# Antibody mutations against mouse D-dopachrome decarboxylase

Target, mouse D-dopachrome decarboxylase: PFVELETNLPASRIPAGLENRLCAATATILDKPEDRVSVTIRPGMTLLMNKSTEPCAHLLVSSIGVVGTAEQNRTHSASFFKFLTEELSLDQDRIVIRFFPLEAWQIGKKGTVMTFL

Starting antibody Fv: VH: EVQLLESGGGLVQPGGSLRLSCAASGFIDDDDLFSWVRQAPGKGLEWVSSIKGSGGSTYYADSVKGRFTISRDNSKNTLYLQMNSLRAEDTAVYYCARKRFPSPRVPRSKIVWGQGTTVTVSS VL: QAVLTQPASLSASPGASASLTCTLRSGIRIFIYNVYWYQQKPGSPPQYLLRYLTDLNKQQGSGVPSRFSGSKDASANAGILLISGLQSEDEADYYCMILQSLRFVFGGGTKLTVL

The site spans two regions. The heavy chain meets the target loop from Asp31 to Pro33 and the charged Asp35 and Arg36 just beyond it. The light chain lies mainly across target helices carrying Ala25, Thr28, Lys82, Phe83 and Glu86. Numbering is sequential along each chain.

All structures and binding effects here are computed rather than measured. Each candidate is built from and compared with the running best, initially the starting antibody.

## Candidate 1

Might light-chain I32V with N57D be expected to bind the target more poorly?

Result: No; predicted binding is similar, and neither mutation is kept. The smaller valine retains target Ala25 and the backbone hydrogen bond with Thr28, and adds Phe83. Aspartate rests against target Thr75 as asparagine does, so both replacements appear to fill the old roles.

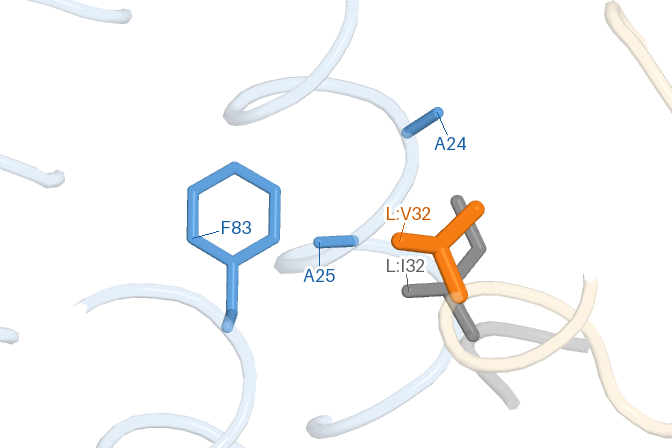
Light-chain I32V near target Ala24, Ala25 and Phe83, with the old side chain gray, the new one orange and target residues blue. Throughout, dashed lines are the polar contacts of just the one model drawn; a bond that most other predictions lack is treated as absent in the text.

## Candidate 2

Which label fits heavy-chain P102L with light-chain F31I: beneficial, detrimental or neutral?

Result: Beneficial, by a large predicted margin; this becomes the running best. Leucine adds packing against target Val66 and a backbone-to-backbone hydrogen bond with target Asp31, plausibly because it has the amide hydrogen that proline lacks. Isoleucine keeps target Glu86 but gives up Lys82 and Phe83. This pair alone cannot apportion the gain.

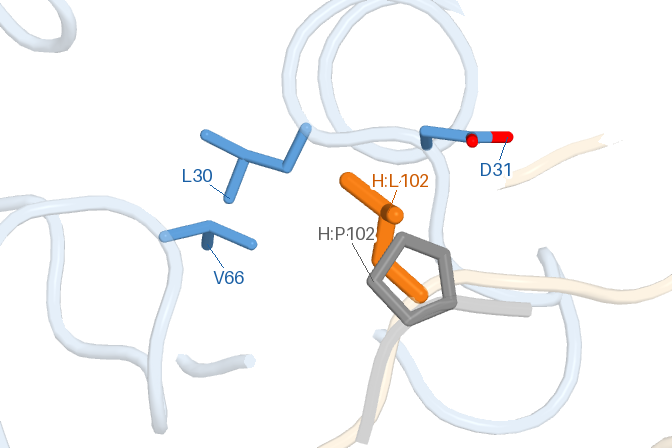
Heavy-chain P102L near target Leu30, Asp31 and Val66.

## Candidate 3

Does heavy-chain L102P with light-chain N34P raise, lower or preserve binding?

Result: It lowers predicted binding sharply. The complex cannot be modelled reliably, so contacts offer no explanation. Both prolines remove an amide hydrogen and restrict the backbone, which may disturb the binding loops.

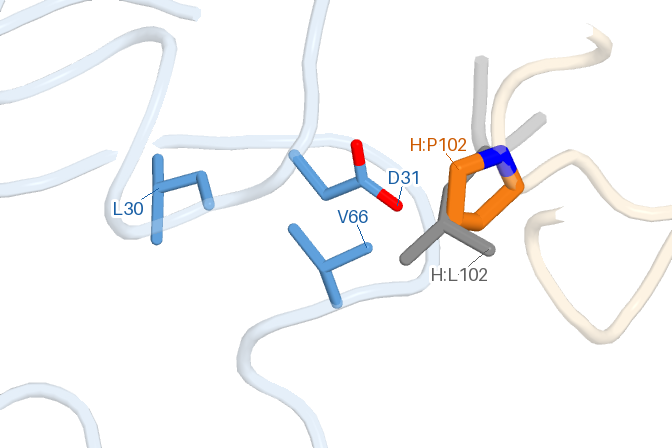
Heavy-chain L102P near target Leu30, Asp31 and Val66.

## Candidate 4

Can you tell whether heavy-chain D30Y with light-chain I32T improves or worsens binding?

Result: It worsens predicted binding. Tyrosine gains contacts with target Arg36, Lys110 and Leu117, but threonine trades target Phe83 for Ala24. Light-chain Arg29 and Ile31 also lose target Glu86. A polar threonine may suit this hydrophobic patch poorly.

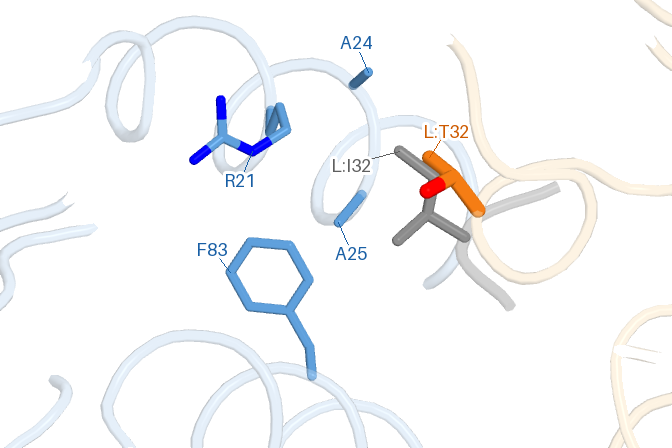
Light-chain I32T near target Ala24, Ala25 and Phe83.

## Candidate 5

Might heavy-chain D31S with light-chain R29H be expected to bind more poorly?

Result: Yes, poorer binding is expected. Two salt bridges disappear: heavy-chain Asp31 to target Arg36, and light-chain Arg29 to target Glu86. Serine and a mostly uncharged histidine replace neither, and new light-chain packing elsewhere apparently fails to compensate.

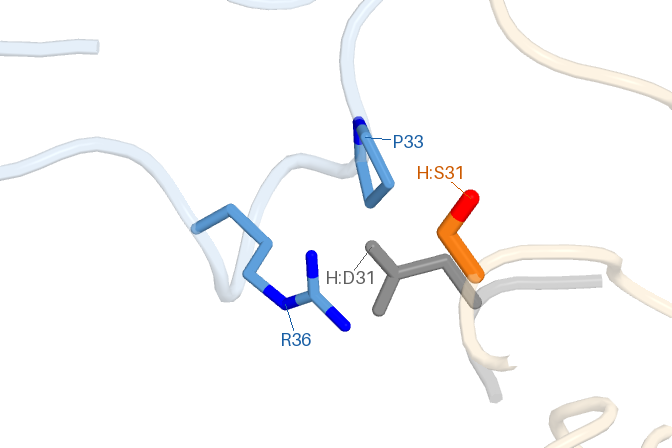
Heavy-chain D31S near target Pro33 and Arg36.

## Candidate 6

Is heavy-chain R108N with light-chain I31R beneficial, detrimental or neutral?

Result: Slightly detrimental, as modelled. The new arginine forms salt bridges with target Glu86 and Glu87, while light-chain Arg29 loses its own to Glu86, suggesting competition for one partner. Heavy-chain position 108 has no lasting target contact in either form.

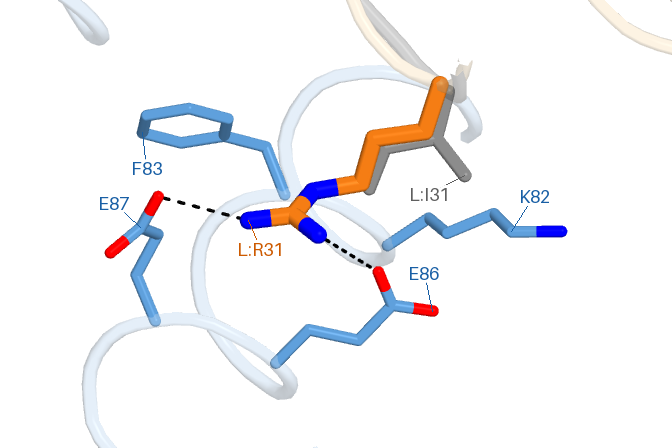
Light-chain I31R near target Lys82, Phe83, Glu86 and Glu87.

## Candidate 7

Does light-chain I28S with S101K raise, lower or preserve binding?

Result: It raises predicted binding slightly, and both mutations join the running best. Lysine keeps serine's backbone hydrogen bond with target Glu34, while light-chain position 28 stays off the interface. The benefit may be indirect, since light-chain Ile32 now reaches target Ala24 and light-chain Thr54 reaches target Ser79.

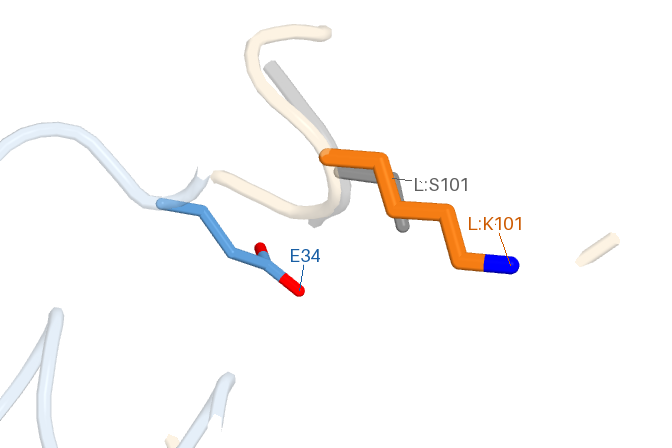
Light-chain S101K near target Glu34.

## Candidate 8

Does light-chain I32M with Y33A improve or worsen binding?

Result: It worsens computed binding. Methionine reaches target Ile29 but leaves Arg21 and Ala24, and alanine removes a ring that grazes target Ala24. Light-chain contacts with target Glu86 and Ser79 also thin out. Branched isoleucine may fit better than flexible methionine, though the missing tyrosine could matter too.

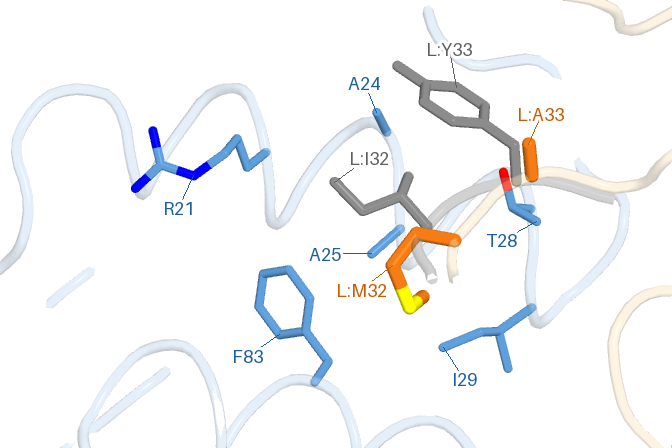
Light-chain I32M and Y33A near target Arg21, Ala24, Ile29 and Phe83.

## Candidate 9

Might heavy-chain F101Y with L102P be expected to bind more poorly?

Result: Yes, poorer binding is expected. Tyrosine covers target Asp31, Lys32 and Pro33 just as phenylalanine does. Proline loses target Val66 and the backbone hydrogen bonds with Asp31 and Lys32, making it the likelier cause. Heavy-chain Pro104 also leaves target Ile64.

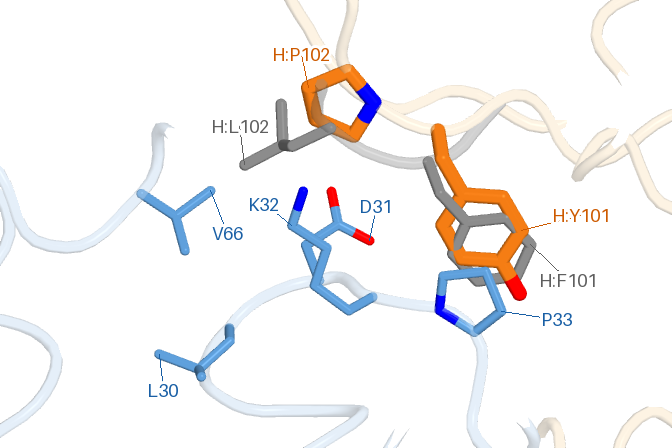
Heavy-chain F101Y and L102P near target Asp31, Lys32, Pro33 and Val66.

## Candidate 10

Which label fits light-chain L53Q with Q100M: beneficial, detrimental or neutral?

Result: Neutral in the prediction, so the running best stands. The new glutamine keeps leucine's contact with target Thr28 but loses Ile29, and light-chain position 100 only brushes target Glu34 either way. Added heavy-chain contacts with target Asp31 may offset the loss.

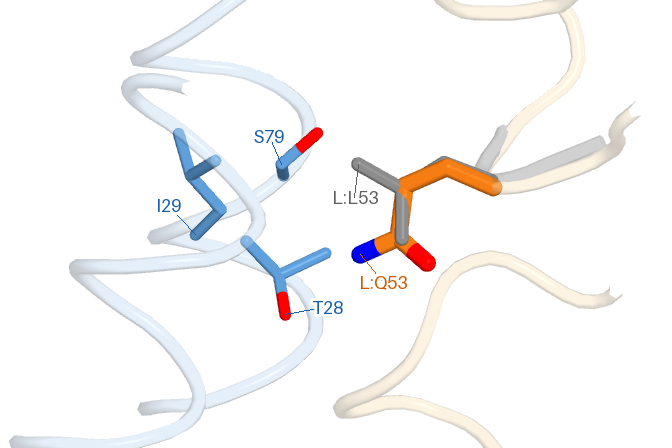
Light-chain L53Q near target Thr28, Ile29 and Ser79.

## Candidate 11

Does heavy-chain L102K with S109R raise, lower or preserve binding?

Result: It lowers predicted binding. Lysine retains leucine's contacts, while arginine swaps serine's hydrogen bond to target Asp31 for a salt bridge and bonds to the target backbone at Thr28 and Ile29. However, packing on target Ile64 and Ser79 is lost elsewhere. Accommodating two long, charged side chains may cost more than the new bonds return.

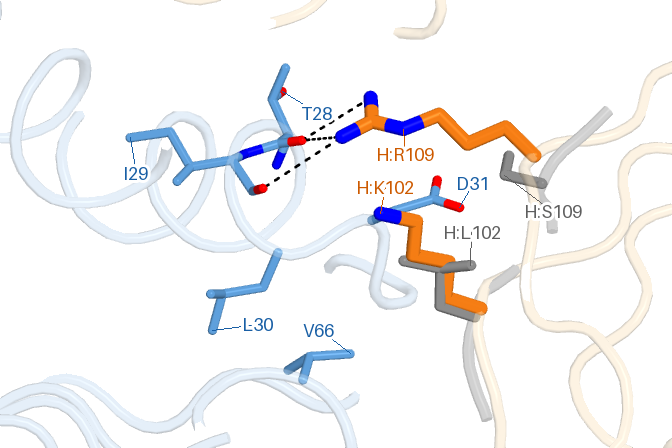
Heavy-chain L102K and S109R near target Thr28, Ile29, Asp31 and Val66.

## Candidate 12

Can you tell whether heavy-chain L102P with light-chain K101S improves or worsens binding?

Result: It greatly worsens predicted binding. Serine keeps the backbone hydrogen bond with target Glu34, so suspicion falls on proline, which forfeits target Val66 and the backbone pairing with Asp31. Nearby, heavy-chain Phe101 loses target Asp31 and heavy-chain Pro104 loses target Ile64.

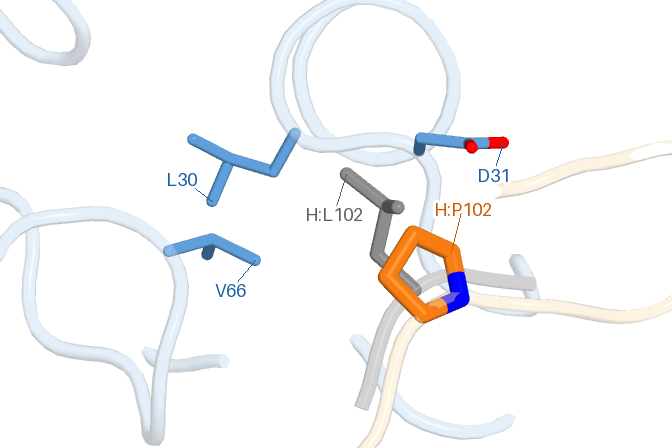
Heavy-chain L102P near target Leu30, Asp31 and Val66.

## Candidate 13

Might heavy-chain G56S with light-chain K101E be expected to bind more poorly?

Result: No; similar binding is expected, and neither mutation is adopted here. The hydrogen bond with target Glu34 survives the charge reversal, probably because it relies on the binder's backbone. Heavy-chain position 56 does not engage the target.

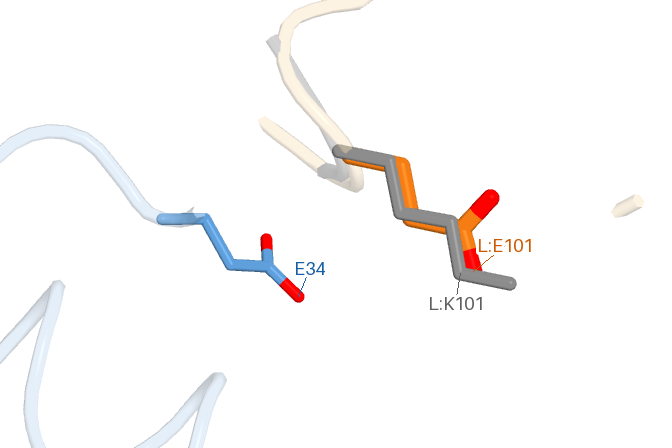
Light-chain K101E near target Glu34.

## Candidate 14

Is heavy-chain G56S with K110T beneficial, detrimental or neutral?

Result: Slightly beneficial, as computed, and this becomes the running best. Neither position touches the target consistently before or after, so the contacts leave the gain unexplained.

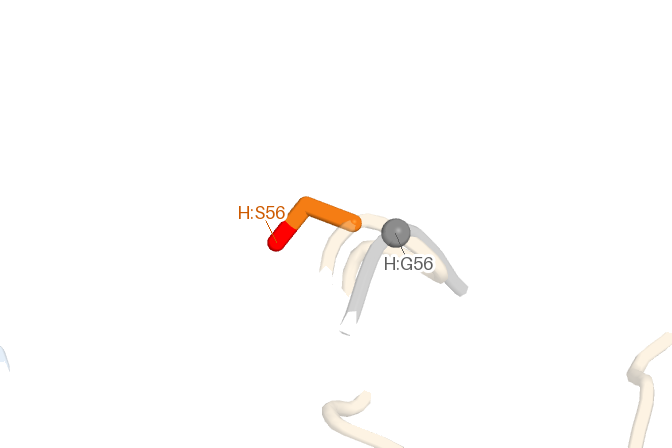
Heavy-chain G56S, with no target residue close enough to draw.

## Candidate 15

Does heavy-chain F101Y with P104V raise, lower or preserve binding?

Result: It lowers predicted binding. Tyrosine keeps phenylalanine's contacts with the target loop, but valine loses proline's hold on target Ile64. Proline's rigidity may help shape the binder loop here, although a cost from tyrosine's hydroxyl cannot be excluded.

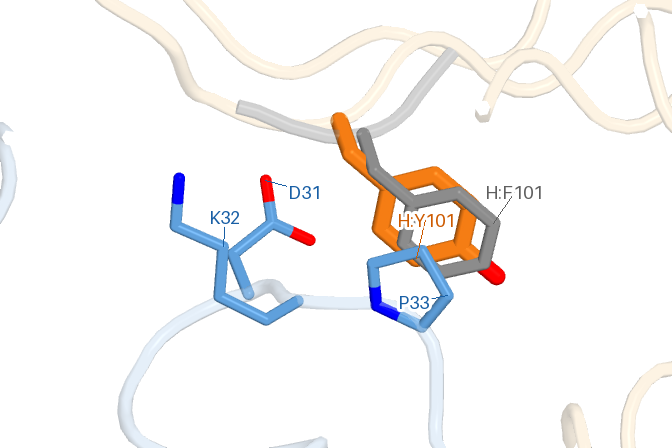
Heavy-chain F101Y near target Asp31, Lys32 and Pro33.

## Candidate 16

Does light-chain I31K with I32W improve or worsen binding?

Result: It worsens predicted binding by a wide margin. Lysine adds a salt bridge with target Glu86, but tryptophan abandons target Arg21, Ala24 and Ala25 and lies against Lys82 and Phe83. Light-chain Tyr33, Leu53 and Thr54 also lose contacts, suggesting that the ring is too bulky for isoleucine's place.

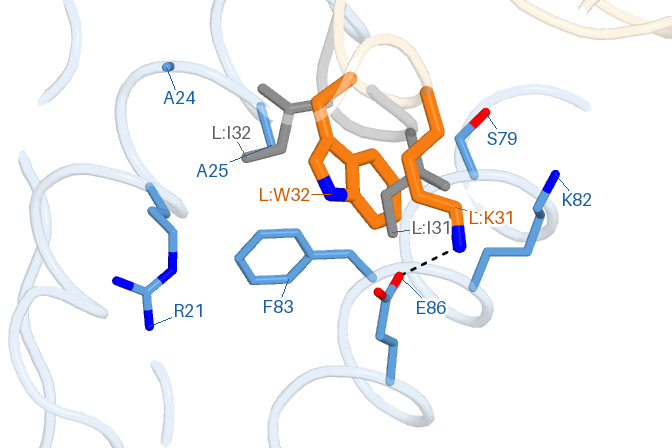
Light-chain I31K and I32W near target Arg21, Ala25, Phe83 and Glu86.

## Candidate 17

Might heavy-chain K52R with L102K be expected to bind more poorly?

Result: No; predicted binding is similar, and the running best stands. Arginine preserves the salt bridge with target Asp35. The new lysine reproduces leucine's backbone bonds and its packing on target Val66, presumably through its hydrocarbon stem. This tolerance hints that candidate 11 suffers from heavy-chain S109R or from the combination.

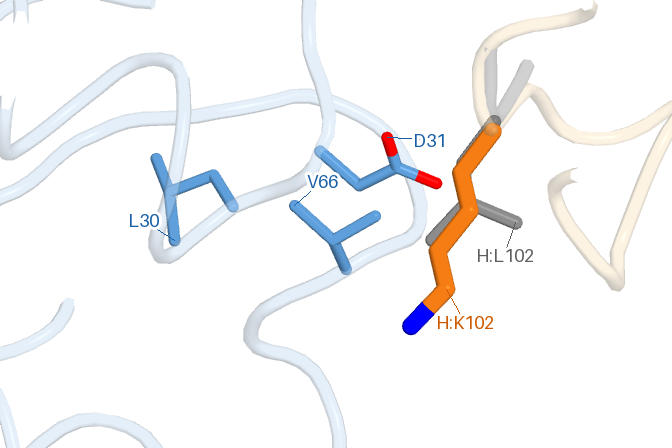
Heavy-chain L102K near target Leu30, Asp31 and Val66.

## Candidate 18

Which label fits heavy-chain L102P with R108I: beneficial, detrimental or neutral?

Result: Strongly detrimental in the prediction. Heavy-chain position 108 remains off the interface, whereas proline loses target Val66 and the backbone bonds with Asp31 and Lys32. Heavy-chain packing on target Arg36 and Ile64 also goes. Proline is again the probable cause.

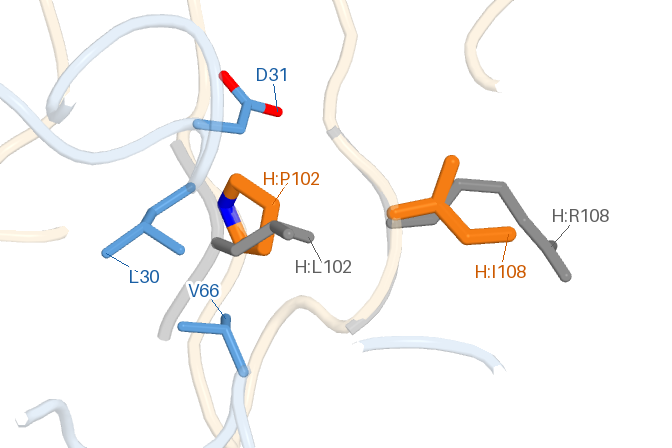
Heavy-chain L102P and R108I near target Leu30, Asp31 and Val66.

## The overall best

Candidate 14 is the overall best, with a confidently modelled interface and far better predicted binding than the start. It carries heavy-chain G56S, P102L and K110T, and light-chain I28S, F31I and S101K.

Final sequence: VH: EVQLLESGGGLVQPGGSLRLSCAASGFIDDDDLFSWVRQAPGKGLEWVSSIKGSGSSTYYADSVKGRFTISRDNSKNTLYLQMNSLRAEDTAVYYCARKRFLSPRVPRSTIVWGQGTTVTVSS VL: QAVLTQPASLSASPGASASLTCTLRSGSRIIIYNVYWYQQKPGSPPQYLLRYLTDLNKQQGSGVPSRFSGSKDASANAGILLISGLQSEDEADYYCMILQKLRFVFGGGTKLTVL

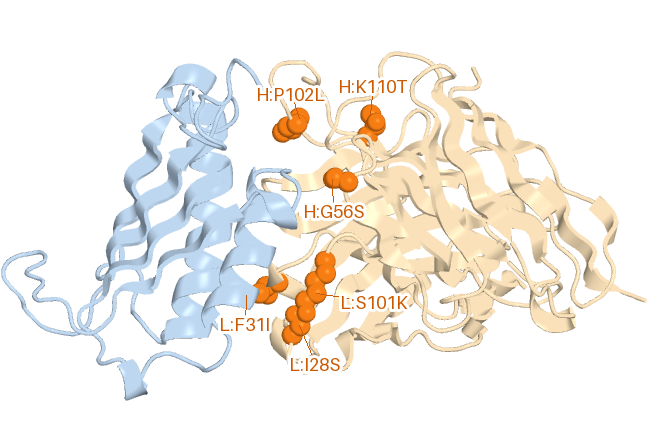
The final complex, with the target pale blue, the binder pale orange and side chains that differ from the start as orange spheres.

## What this target wants

The predictions most consistently favor a residue at heavy-chain 102 that can pair its backbone with target Asp31 and reach target Val66. Leucine does this, lysine appears able to, and every candidate restoring proline fares worse. Around it, the favored design has heavy-chain Phe101 on the target loop, Pro104 against target Ile64, and Lys99 and a small, polar Ser109 at target Asp31.

At light-chain 32, the predictions favor a compact, branched hydrophobe, isoleucine or valine, against target Ala25 and Phe83. They also favor keeping complementary charges: heavy-chain Asp31 for target Arg36, a basic heavy-chain 52 for target Asp35, and light-chain Arg29 for target Glu86. Light-chain 101 seems to accept either charge.

The mutations come in pairs, so individual blame is inferred. With that caution, the predictions favor avoiding proline at heavy-chain 102, polar, long or bulky residues at light-chain 32, and new salt bridges that come at the expense of existing contacts.